# Nanobody design against a Schlafen AlbA-2 domain protein

The target is a Schlafen AlbA-2 domain-containing protein from Bacillales.

Target sequence: MVQYVLNSKVEFEENIDMEFKEVKGINSIDSILSTVDQYVVAYLNIKRNIIGKILWGISDDRTVTGVRLEYSERDKLRRDVVNKLSQISPPIPSQVYSISLVEVYDENMKVIEDKYIVEVTVHPYSSEYFFSTGKDEVYLKTDGGKRKLKTHEIQIELKSRG

Starting nanobody, numbered sequentially: QVQLQESGGGLVQAGGSLRLSCAASGNTSGIYYMGWYRQAPGKEREFVAGILDSGTYYADSVKGRFTISRDNAKNTVYLQMNSLKPEDTAVYYCAADIPSIFTVYWGQGTQVTVSS

All structures and binding effects here are computed predictions, not measurements.

## CDR1 and CDR2 around target His123

The binder's Tyr33, in CDR1, rests against target Ile51, His123 and Pro124. How would affinity compare in a version differing only by Y33F?

Predicted affinity is much higher, and this becomes the running best. Phe33 touches the same residues, so the gain probably comes from shedding a hydroxyl that is costly to bury against this largely nonpolar patch.

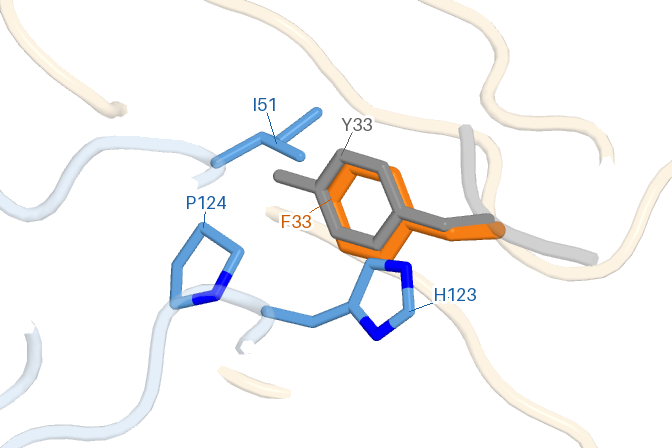
Y33F beside target Ile51, His123 and Pro124, with the old side chain gray, the new one orange and target residues blue. Dashes in these pictures mark polar contacts in a single prediction; the text goes by what most predictions agree on, which may be fewer bonds.

Binder Asn27 has no lasting contact, Phe33 covers that patch, and CDR2's Leu52 and Tyr58 touch target His123 and graze Ser126, respectively. What do N27K, F33L, L52K and Y58D together do to binding?

They greatly impair predicted binding and are dropped. No reliable pose emerges. Losing a ring and putting charge near the patch are plausible causes, but cannot be separated.

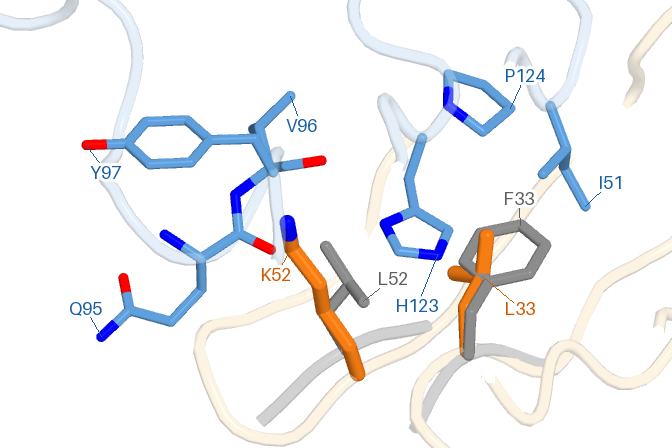
L52K and F33L, overlaid on the earlier pose, near target Ile51, Gln95, His123 and Pro124.

## CDR3 and the neighbouring loops

Binder Tyr32 hydrogen-bonds to target Gln95's backbone and touches Ser98 and His123. Binder Ser54 meets target Gln95, and Tyr57 meets Tyr125. CDR3's Phe102 fills a pocket of target Tyr4, Phe12, Leu55, Val102, Ile117 and Glu119. Would Y32I, S54R, Y57G and F102V tighten or loosen the grip?

The modelled grip loosens sharply, and the running best stays. The binder's placement becomes uncertain, perhaps because three aromatic contacts disappear at once.

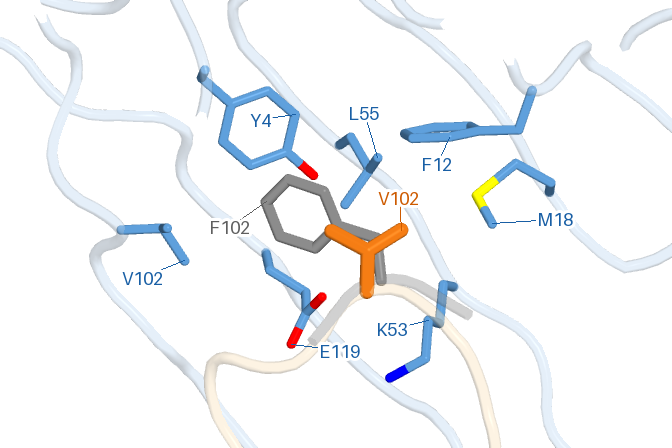
F102V among target Tyr4, Phe12, Leu55, Val102 and Glu119.

The binder's Ile98, in CDR3, makes no persistent target contact. What is the impact of I98V on binding strength?

Predicted strength falls steeply, so Ile98 stays. Valine makes no steady contact either, leaving the result unexplained by the interface. Isoleucine may support the loop's shape.

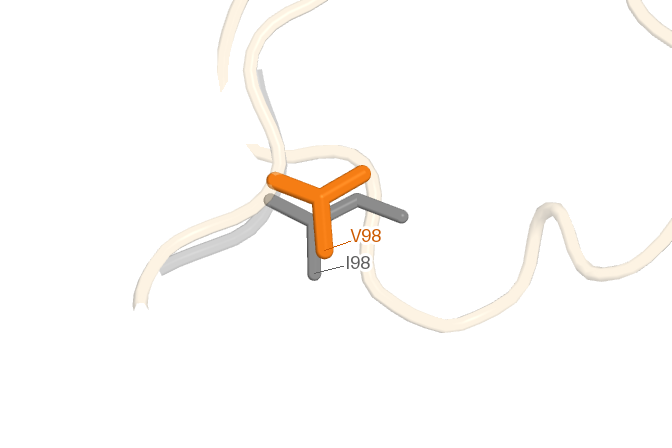
I98V, with no target residue close enough to draw.

CDR3's Asp97 forms a salt bridge with target Lys53, hydrogen-bonds to His123 and touches Ile51. Binder Phe33 and Leu52 also meet target His123, and Tyr57 meets Tyr125. Does the binder attach better after F33V, L52I, Y57F and D97H?

No, it is predicted to attach far less well, and the set is discarded. No dependable pose is found. Losing the salt bridge or the ring at 33 could contribute, though neither is isolated.

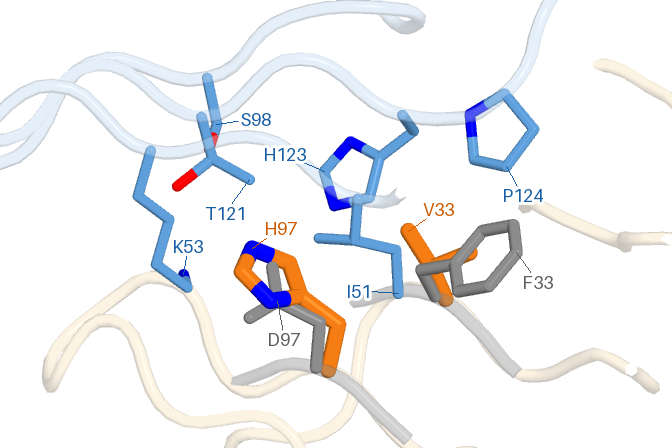
D97H and F33V, overlaid on the earlier pose, near target Ile51, Lys53, His123 and Pro124.

CDR2's Ser54 lies against target Gln95. Would the binder bind better or worse after S54K?

Neither: predicted binding is similar, and the running best is unchanged. Lys54 finds no steady partner, while binder Tyr32 and Leu52 pick up packing on Gln95, possibly compensating.

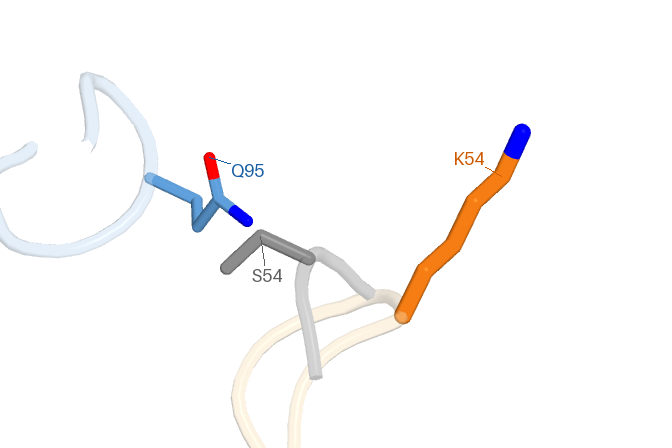
S54K beside target Gln95.

In CDR3, Ser100 makes a backbone hydrogen bond to target Glu119, Ile101 grazes target Lys53 and Glu119, and Phe102 occupies the pocket. How would affinity compare with S100G, I101V and F102L, plus S54K beside target Gln95?

Predicted affinity is higher, and all four enter the running best. Backbone hydrogen bonds now join binder Gly100 to target Ser100 and Glu119, Val101 to target Tyr4, and Leu102 to target Glu119. Leucine keeps the pocket contacts except target Val102. Since S54K alone changed little, the smaller CDR3 side chains probably let the loop settle closer, although none can take individual credit.

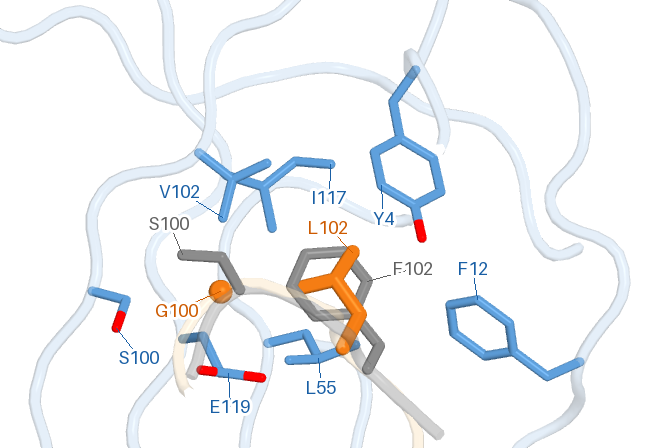
F102L and S100G near target Tyr4, Phe12, Leu55, Ser100, Ile117 and Glu119.

## CDR1 beside target Gln95

Binder Tyr32 now packs against target Gln95 and His123, still hydrogen-bonding to Gln95's backbone. What does Y32W do to binding?

It leaves predicted binding about unchanged, so tyrosine stays. Tryptophan keeps both interactions with Gln95 but loses His123, suggesting that another aromatic hydrogen-bond donor can serve here.

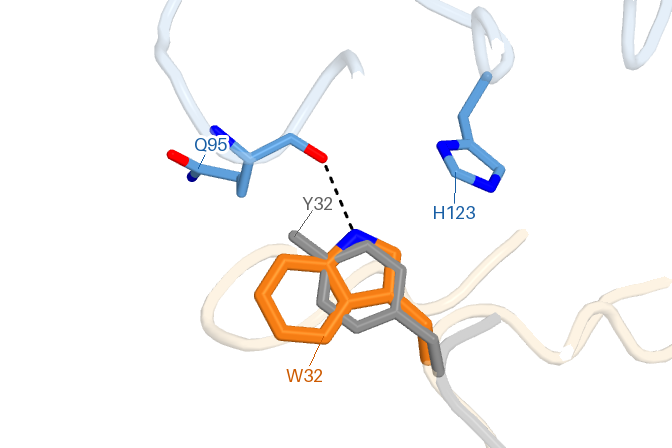
Y32W beside target Gln95 and His123.

At the same site between target Gln95 and His123, would Y32K tighten or loosen the grip?

It loosens the predicted grip greatly and is set aside. Lysine retains those contacts and even adds a hydrogen bond to target Tyr97's backbone, so contacts alone do not explain the loss. A flexible, charged chain may pay more to lose its water and settle here than a ring does.

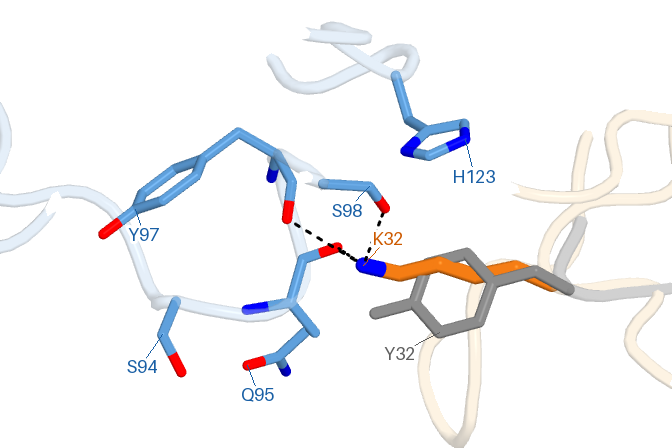
Y32K near target Gln95, Tyr97 and His123.

Binder Tyr32 and Phe33 flank target His123, Tyr57 hydrogen-bonds to target Gln95 and leans on Tyr125, and CDR3's Thr103 touches target Phe12. How do Y32R, F33Y, Y57I and T103P affect binding strength?

Computed strength drops heavily, and none is kept. Arg32 and Pro103 make no lasting contacts, and Ile57 packs against target Pro124 and Tyr125 without the hydrogen bond. The framework's hold on target Arg48 also thins. These losses and the restored hydroxyl at 33 may all contribute.

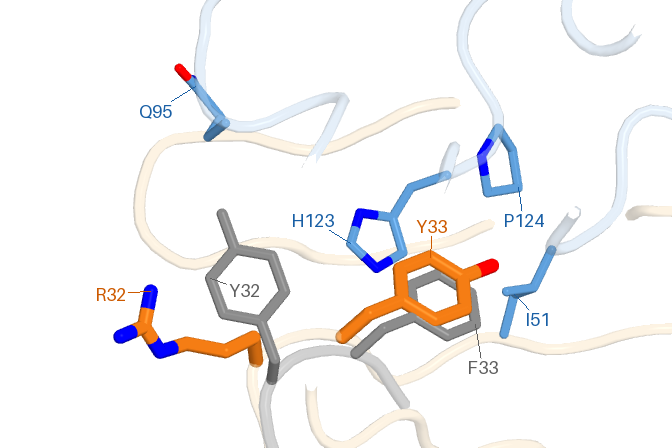
F33Y and Y32R near target Ile51, Gln95, His123 and Pro124.

## The CDR3 pocket and the Gln95 surface

Binder Phe33 covers the target's Ile51 patch, Lys54 has no steady partner, and Gly100 and Leu102 both bond to target Glu119 through their backbones. Does the binder attach better after F33Y, K54S, G100S and L102F?

No, predicted attachment is much weaker, and the running best stands. This is the starting design plus I101V. Phe102 regains target Val102, but the backbone bonds from position 100 to target Ser100 and from 102 to Glu119 vanish. Reversing Y33F probably costs too.

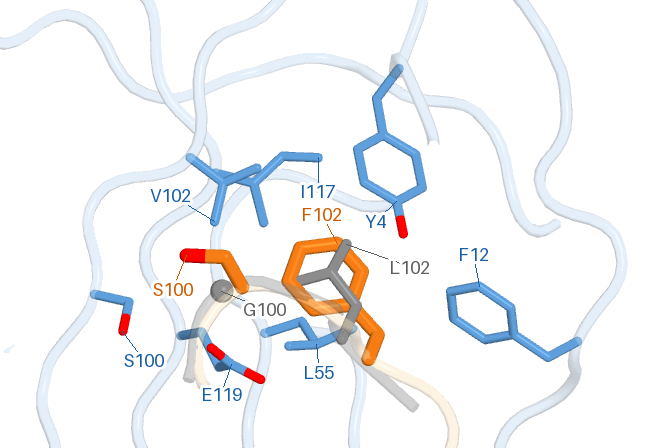
L102F and G100S near target Tyr4, Phe12, Ser100, Val102 and Glu119.

CDR2's Leu52 nestles against target Gln95, Val96 and His123. Would binding be better or worse after L52Q?

It is predicted to be far worse, so leucine remains. Glutamine hydrogen-bonds to Gln95's backbone but leaves Val96 and His123, and more distant backbone bonds to target Arg48 and Tyr4 disappear. The new polar bond apparently cannot repay the lost hydrophobic packing.

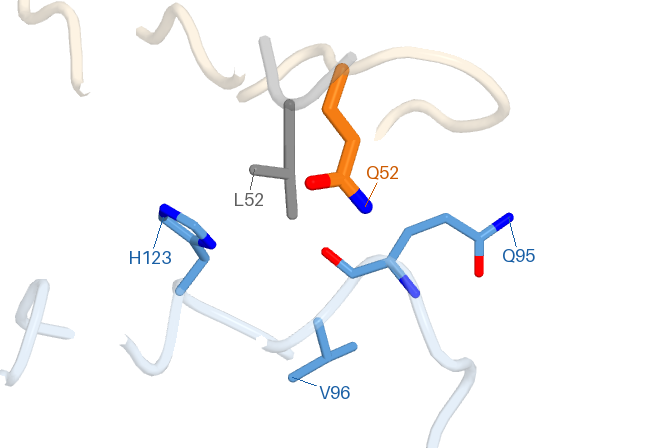
L52Q beside target Gln95, Val96 and His123.

Binder Leu102 sits among target Tyr4, Phe12, Leu55, Ile117 and Glu119. How would affinity compare with only L102R changed?

Predicted affinity is far lower, and the replacement is dropped. Arginine touches target Val2, Phe12 and Met18, forms no salt bridge with Glu119 and loses the backbone bond to it. The mostly hydrophobic pocket likely disfavors a buried charge.

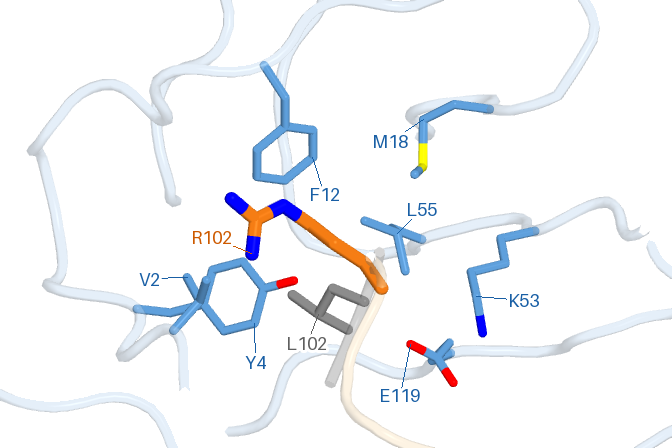
L102R near target Val2, Phe12, Met18, Leu55 and Glu119.

Binder Phe33 and Leu52 meet target His123, Tyr57 contacts target Gln95 and Tyr125, and Leu102 fills the pocket. What do F33Y, L52T, Y57L and L102F do to binding?

They impair predicted binding and are not carried forward. Thr52 only brushes target Gln95, Leu57 packs there without a hydrogen bond, and Phe102 lacks the backbone bond to target Glu119. Binder Tyr32 also slips off Gln95 and His123, so the cost is probably shared.

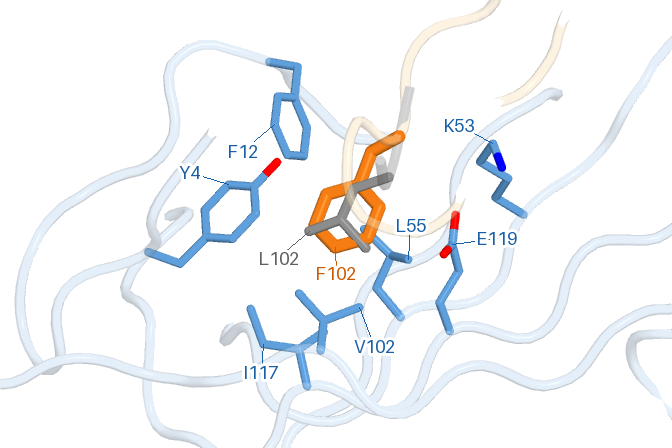
L102F among target Tyr4, Phe12, Leu55, Val102, Ile117 and Glu119.

Binder Tyr32 spans target Gln95 and His123 in the running best. Would Y32T tighten or loosen the grip?

The modelled grip loosens greatly, and tyrosine is retained. Threonine makes no steady contact, presumably because its hydroxyl sits on too short a side chain to reach Gln95.

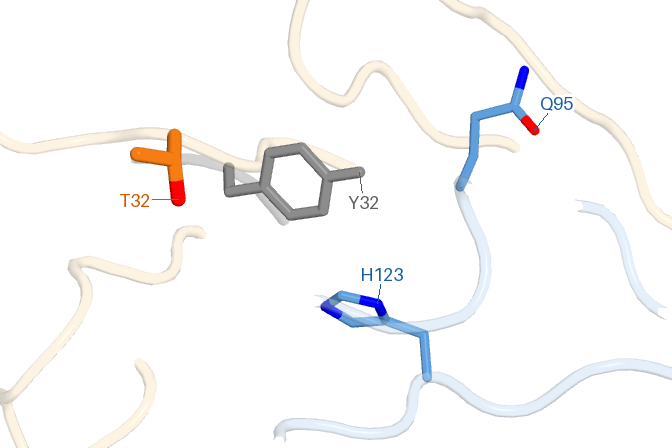
Y32T near target Gln95 and His123.

## What the target wants

The overall best design carries Y33F, S54K, S100G, I101V and F102L, and is predicted to bind far better than the start, in a confidently modelled pose.

Final sequence: QVQLQESGGGLVQAGGSLRLSCAASGNTSGIYFMGWYRQAPGKEREFVAGILDKGTYYADSVKGRFTISRDNAKNTVYLQMNSLKPEDTAVYYCAADIPGVLTVYWGQGTQVTVSS

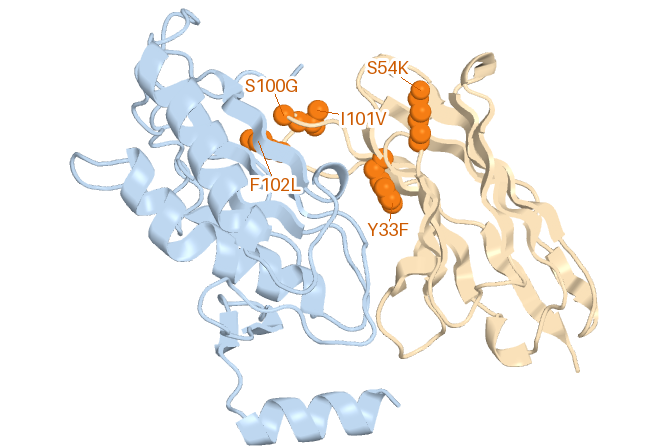
The final complex, with the target pale blue, the binder pale orange and side chains that differ from the start as orange spheres.

The predictions favor phenylalanine at binder position 33 over target Ile51, His123 and Pro124, an aromatic hydrogen-bond donor at 32 beside target Gln95, and hydrophobic leucine at 52. In CDR3 they favor Gly100, Val101 and Leu102 as a group, combining backbone hydrogen bonds with a nonpolar side chain in the pocket. Binder position 54 accepts serine or lysine.

Binder Asp97 pairs with target Lys53, Tyr57 contacts target Gln95 and Tyr125, and framework Glu44, Arg45 and Phe47 hold target Arg48. These support the modelled interface, though none is tested alone.

The predictions disfavor tyrosine at binder position 33, lysine or threonine at 32, glutamine at 52 and arginine at 102. They also caution against trimming the binder's Ile98, even though it makes no steady contact with the target.